User: The target is a non-specific lipid-transfer protein from the mallow family, Malvaceae.

Its sequence is: MGLSWYLGVVGLVVLVSTASSVHGMTCQQALTELSPCGPFLRDMAPSPAAPCCTAVSDVNAAASTTQARRDLCECFEKNASAYGVKPEKAKLLPGLCGVTVPVPIDPTVNCKTIK

The starting minibinder is: SEELKKMSIEELEKLIRILRAIISTLLNALPDYEKQVKPGDDEKEAIIKFLQDTIKVLFDILFEAYYVLNQKKAANN

Backbone model:
């Protein structure tokens, strides 16, 4: 009962806000795009699923400048603990997905060292 | 949850799309709302906390839905 009412109220807010088209990758976009990685990042699953690795590749490609990579690094640093991400799993993710580009998903990296 | 395990693959995919849309909208709106809140406004600070907690709960549900979906798809192979 409460969950259904709650989803109804939140759904109404979404409808009023209208969908927006966003060019470039913001922190909130990266968090939602990487959400398929959640089961792996929380140590619920032993390996990332294919949609997770697609998302890692897409986020990495969207972060084409040093500043974009640093901004995403700060985003992950600030948000990983809140959403239960295990740092040791985050460190493994790019390698497991075959992505070698330098955006660290690891929340413990000093973001000012990102080139 | 056990309720998610009873859902079909199609139902889980729909739920995931809905949850992603809601989370995206809330995450986009939260920074602008935070800028409008004056220090010491306890009512508005409580609303911000509620929204943050809401996003956190929605991510919890979303991650579980992905996990269950992945398990169901693996069982069909």
């Amino acid at each position: 009962m409460g969950l259904s009412w709650y989803l109804g109220v939140v759904g109404l807010v979404v409808l009023v806000s209208t969908a927006s088209s966003v060019h470039g990758m913001t922190c909130q976009q990266a968090l939602t795009e990487l959400s398929p990685c959640g089961p792996f990042l929380r140590d619920m699953a032993p390996s990332p699923a294919a949609p997770c690795c697609t998302a890692v590749s897409d986020v990495n490609a969207a972060a084409s400048t040093t500043q974009a990579r640093r901004d995403l690094c700060e985003c992950f640093e600030k948000n990983a603990s809140a959403y239960g991400v295990k740092p040791e799993k985050a460190k493994l993710l790019p390698g497991l997905c075959g992505v070698t580009v330098p955006v660290p998903i690891d929340p413990t990296v000093n973001c000012k060292t990102i080139k | 949850s056990e309720e998610l395990k009873k859902m079909s693959i199609e139902e889980l995919e729909k739920l995931i799309r809905i949850l992603r849309a809601i989370i995206s909208t809330l995450l986009n709106a939260l920074p602008d709302y935070e800028k409008q809140v004056k220090p010491g406004d306890d009512e508005k600070e409580a609303i911000i906390k509620f929204l943050q907690d809401t996003i956190k709960v929605l991510f919890d549900i979303l991650f579980e839905a992905y996990y269950v979906l992945n398990q169901k798809k693996a069982a069909n192979n």

What site does the binder cover?

Reply: A mostly helical surface. The binder's helix 2 lies against target Gln28, Leu31 and Thr32, while its helix 3 meets target Tyr83 and the stretch from Ser35 to Met44. All structures and binding effects described here are computed predictions, not measurements.

User: What does the substitution S24L do in the binder's helix 2?

Reply: Its predicted effect is positive, and this mutant becomes the current lead. Serine only grazes target Thr32, whereas leucine rests against Gln28, Gln29 and Thr32. The larger nonpolar side chain probably covers the carbon-rich parts of these polar residues.

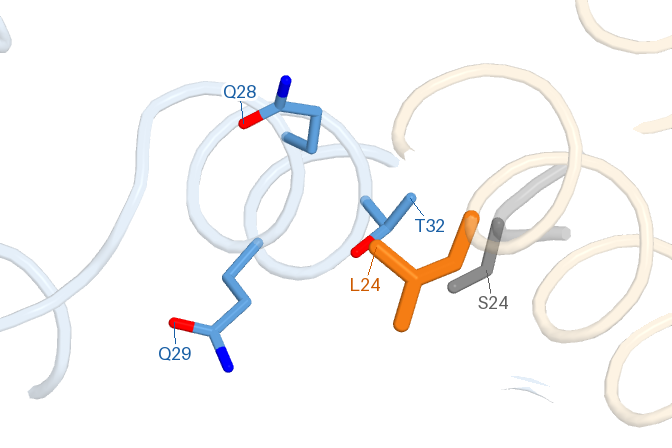
S24L with the old side chain in gray, the new one in orange, and target Gln28, Gln29 and Thr32 in blue. Here and below, any dashes link polar atoms that lie close in one sampled model; some don't hold up in repeat predictions, and the text doesn't count them.

User: And K56E, in helix 3?

Reply: The predicted effect is neutral, so Lys56 stays. Lysine touches target Ala82 and Tyr83, and glutamate keeps only Tyr83. Neither the positive charge nor the Ala82 contact appears essential.

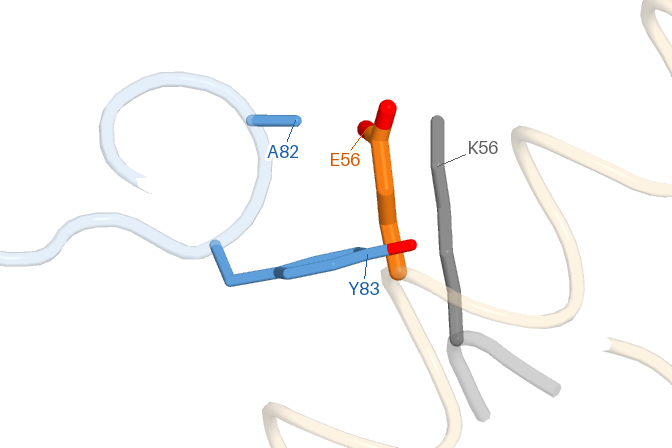
K56E beside target Ala82 and Tyr83.

User: What about L24Q?

Reply: The predicted effect is negative, and Leu24 is kept. Glutamine still touches target Gln29 and hydrogen-bonds to Thr32 and the Gln28 backbone. Nearby, binder Arg20 gains packing against target Thr32, while binder Asn28 loses its contact with target Gln28. Nonpolar coverage seems worth more here than hydrogen bonds, which must repay the cost of shedding water.

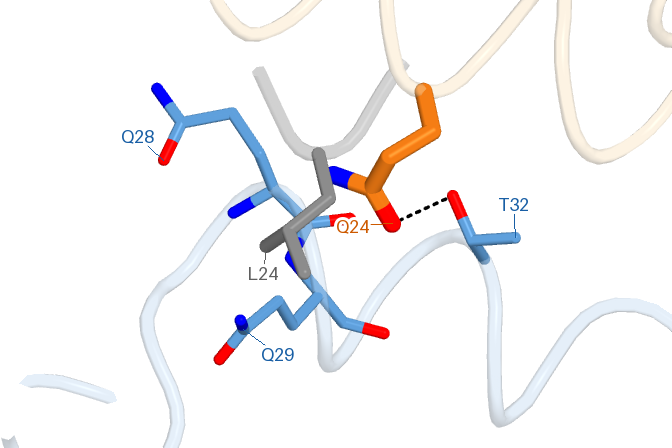
L24Q with target Gln28, Gln29 and Thr32.

User: How does Y67W fare, late in helix 3?

Reply: It comes out neutral in the predictions, leaving Tyr67 in place. Tyrosine lies against target Pro39, Met44 and Ala45. Tryptophan keeps Pro39 and Met44 but finds no new partner for its larger ring system.

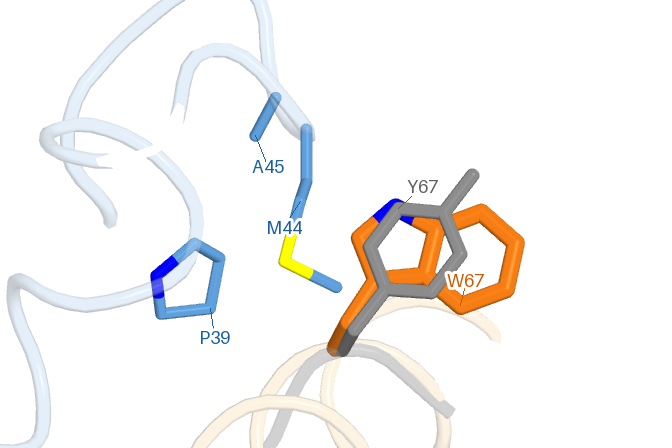
Y67W beside target Pro39, Met44 and Ala45.

User: What happens with P31N, in helix 2?

Reply: The predicted effect is positive, so the current lead now carries Asn31 along with Leu24. Proline hardly reaches target Gln28, while asparagine settles against it, and binder Glu34 gains a salt bridge to target Lys78. Proline lacks the backbone hydrogen that helices use for bonding, so replacing it may let this segment sit better.

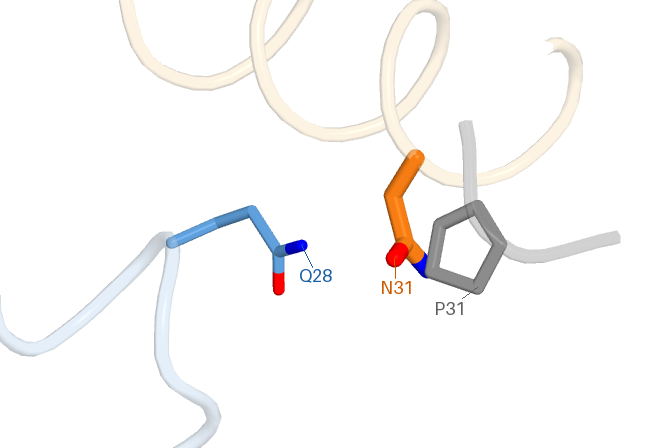
P31N next to target Gln28.

User: And L51K, in helix 3?

Reply: This mutant has a negative predicted effect and is dropped. Neither side chain holds a lasting target contact, but binder Lys56 now sits near target Arg42. Repulsion between those like charges may contribute, as may poorer packing within the binder.

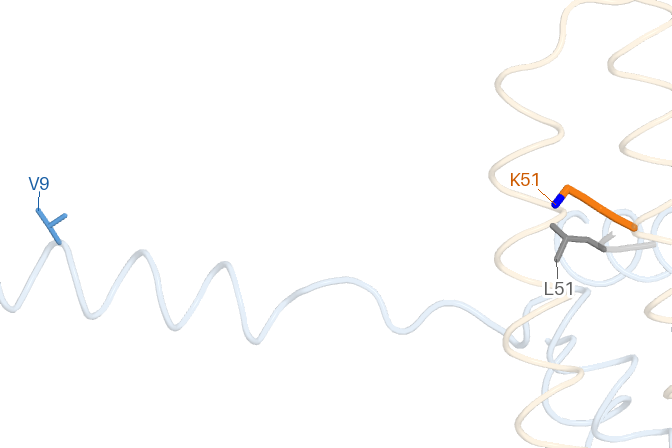
L51K shown with target Val9.

User: What does E43M do in the same helix?

Reply: Its predicted effect is negative, so Glu43 remains. Neither glutamate nor methionine consistently touches the target, and the contacts don't explain the result.

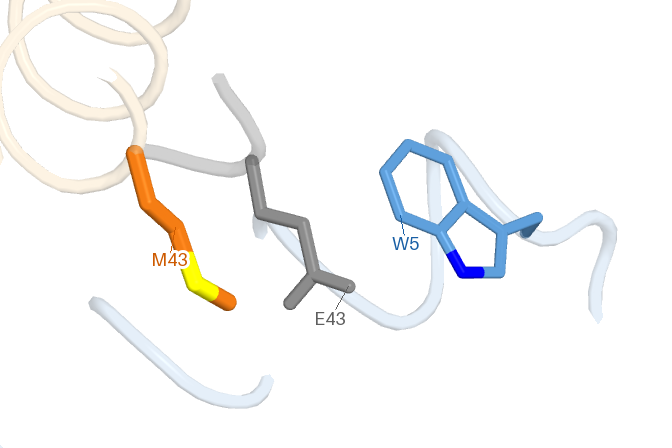
E43M shown with target Trp5.

User: How about A29T, in helix 2?

Reply: The prediction is essentially unchanged, and Ala29 stays. Threonine adds a hydroxyl and some bulk but, like alanine, has no stable partner on the target.

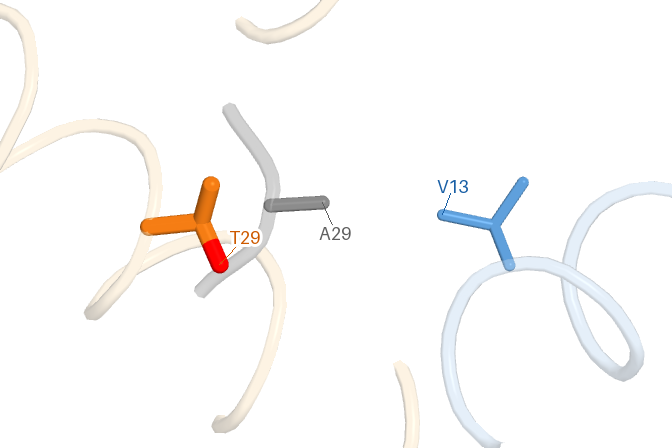
A29T shown with target Val13.

User: What comes of F59L, in helix 3?

Reply: A negative predicted effect, so the current lead keeps Phe59. Both side chains meet target Tyr83, but with leucine, binder Ile55 loses that tyrosine and binder Phe63 picks it up. Binder Arg20 also gains packing against target Thr32. Phenylalanine's broad, flat ring probably fills the space beside Tyr83 better.

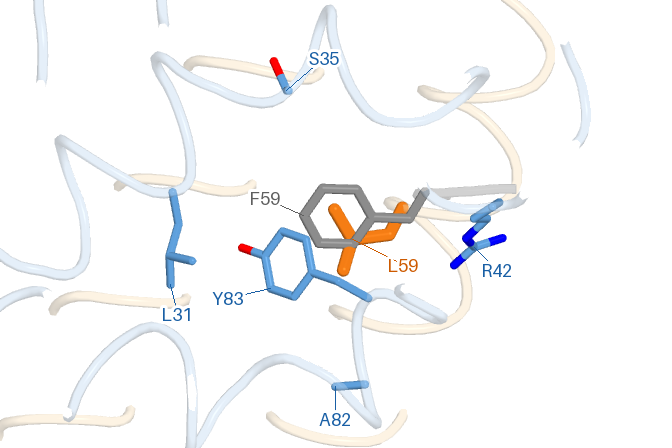
F59L with target Leu31, Ser35, Arg42, Ala82 and Tyr83.

User: And Y67L?

Reply: The predicted effect is neutral, and Tyr67 is retained. Leucine covers target Pro39 and Met44 as tyrosine does, and binder Phe63 now also reaches Met44. Together with the tryptophan mutant, this suggests that the patch accepts various sizeable hydrophobic side chains, aromatic or not.

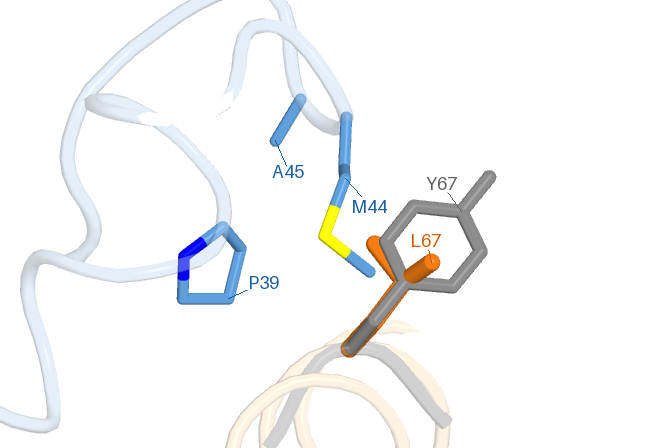
Y67L beside target Pro39, Met44 and Ala45.

User: What about E34D, in helix 2?

Reply: Here the predicted effect is negative, so Glu34 stays. Glutamate forms a salt bridge with target Lys78, whereas aspartate makes no lasting target contact. It carries the same charge but is one carbon shorter, and probably cannot span the gap.

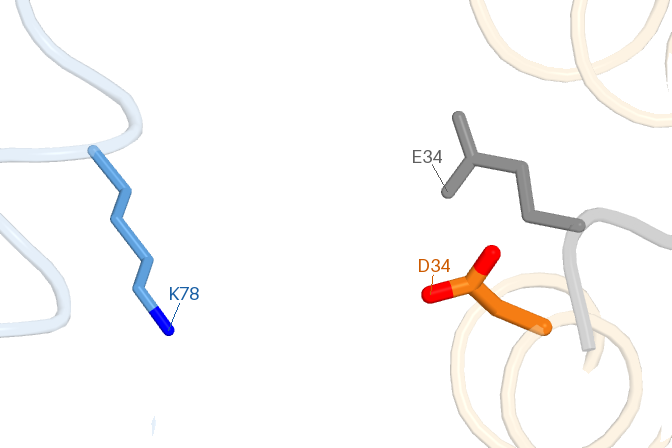
E34D with target Lys78.

User: How does F50H fare, in helix 3?

Reply: It is predicted to be neutral and is not carried forward. Neither phenylalanine nor the more polar histidine steadily engages the target.

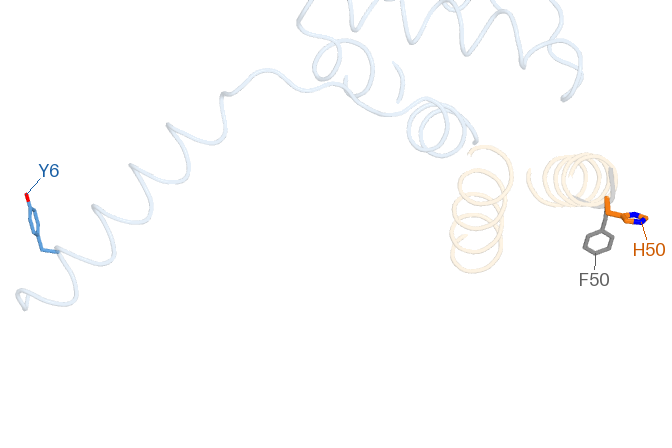
F50H shown with target Tyr6.

User: What happens with N31H?

Reply: The predicted effect is neutral, so Asn31 remains. Histidine also rests against target Gln28 and adds a hydrogen bond to it, with no evident benefit. The earlier gain at this position may therefore owe more to removing proline than to asparagine specifically.

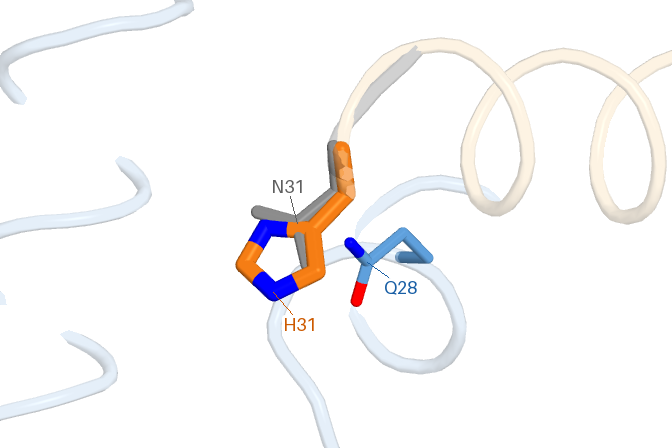
N31H next to target Gln28.

User: And E64G, in helix 3?

Reply: This mutant is about level with the current lead in the predictions, and Glu64 stays. Glutamate and glycine both merely brush target Met44, so the side chain seems to add little to the interface.

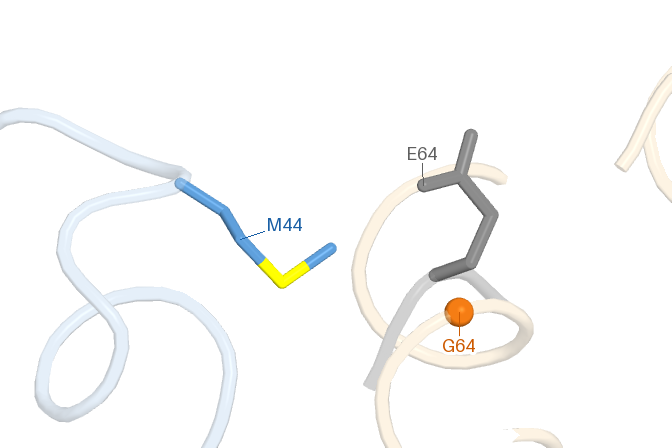
E64G with target Met44.

User: What does F59Y do?

Reply: The predicted effect is negative, and Phe59 is kept. Tyrosine preserves the contact with target Tyr83 and adds a hydrogen bond to the backbone of target Leu31. That bond may not repay the cost of fitting a hydroxyl into the interface and taking it out of water.

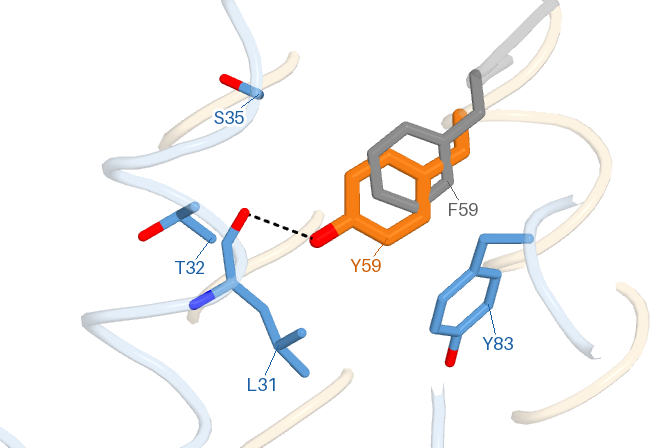
F59Y with target Leu31, Thr32, Ser35 and Tyr83.

User: How about I55L, in helix 3?

Reply: Its predicted effect is neutral, leaving Ile55 in place. Either isomer leans on target Tyr83. Binder Arg20 gains packing against target Thr32 as binder Leu24 loses it, shifts that may offset each other.

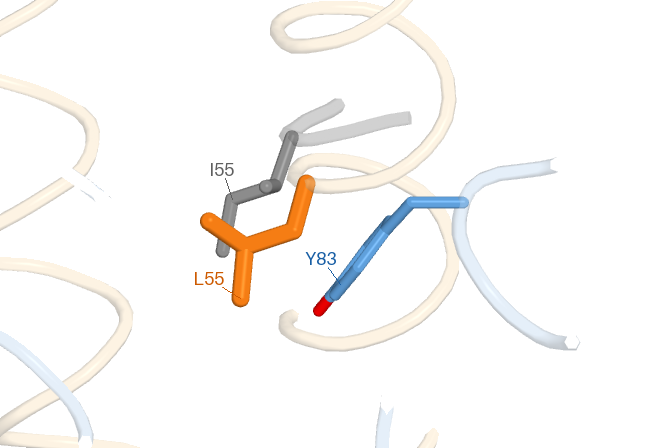
I55L beside target Tyr83.

User: Which design is best overall?

Reply: The one carrying S24L and P31N. Its predicted improvement over the start is large, and its interface is modelled with confidence.

Its sequence is: SEELKKMSIEELEKLIRILRAIILTLLNALNDYEKQVKPGDDEKEAIIKFLQDTIKVLFDILFEAYYVLNQKKAANN

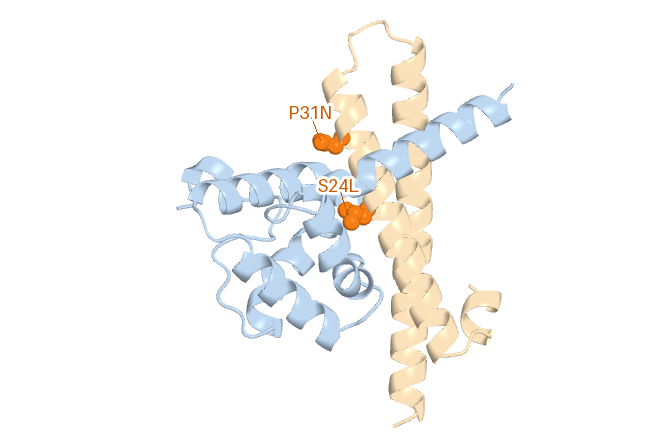
The final complex, with the target in pale blue, the binder in pale orange, and the S24L and P31N side chains as orange spheres.

User: What does this target want from a binder?

Reply: On binder helix 2, the predictions favor leucine at 24 over target Gln28, Gln29 and Thr32, asparagine or histidine at 31 beside target Gln28, and glutamate at 34 to reach target Lys78. On helix 3, they favor phenylalanine at 59 and isoleucine or leucine at 55, both against target Tyr83. Tyrosine, tryptophan and leucine serve about equally at 67, over target Pro39 and Met44.

Other modelled contacts are untested by substitution. Binder Arg20 and Asp60 form salt bridges with target Glu33 and Arg42, respectively. Binder Leu27 and Asn28 meet target Gln28, and the rings of binder Phe63 and Tyr66 cover the area around target Ser35.

The predictions disfavor serine or glutamine at binder position 24, proline at 31, a shorter acid at 34, and leucine or tyrosine at 59. They also disfavor methionine at 43 and lysine at 51, although neither holds a target contact. Overall, they reward well-fitted packing and a salt bridge within reach more than added hydrogen bonds.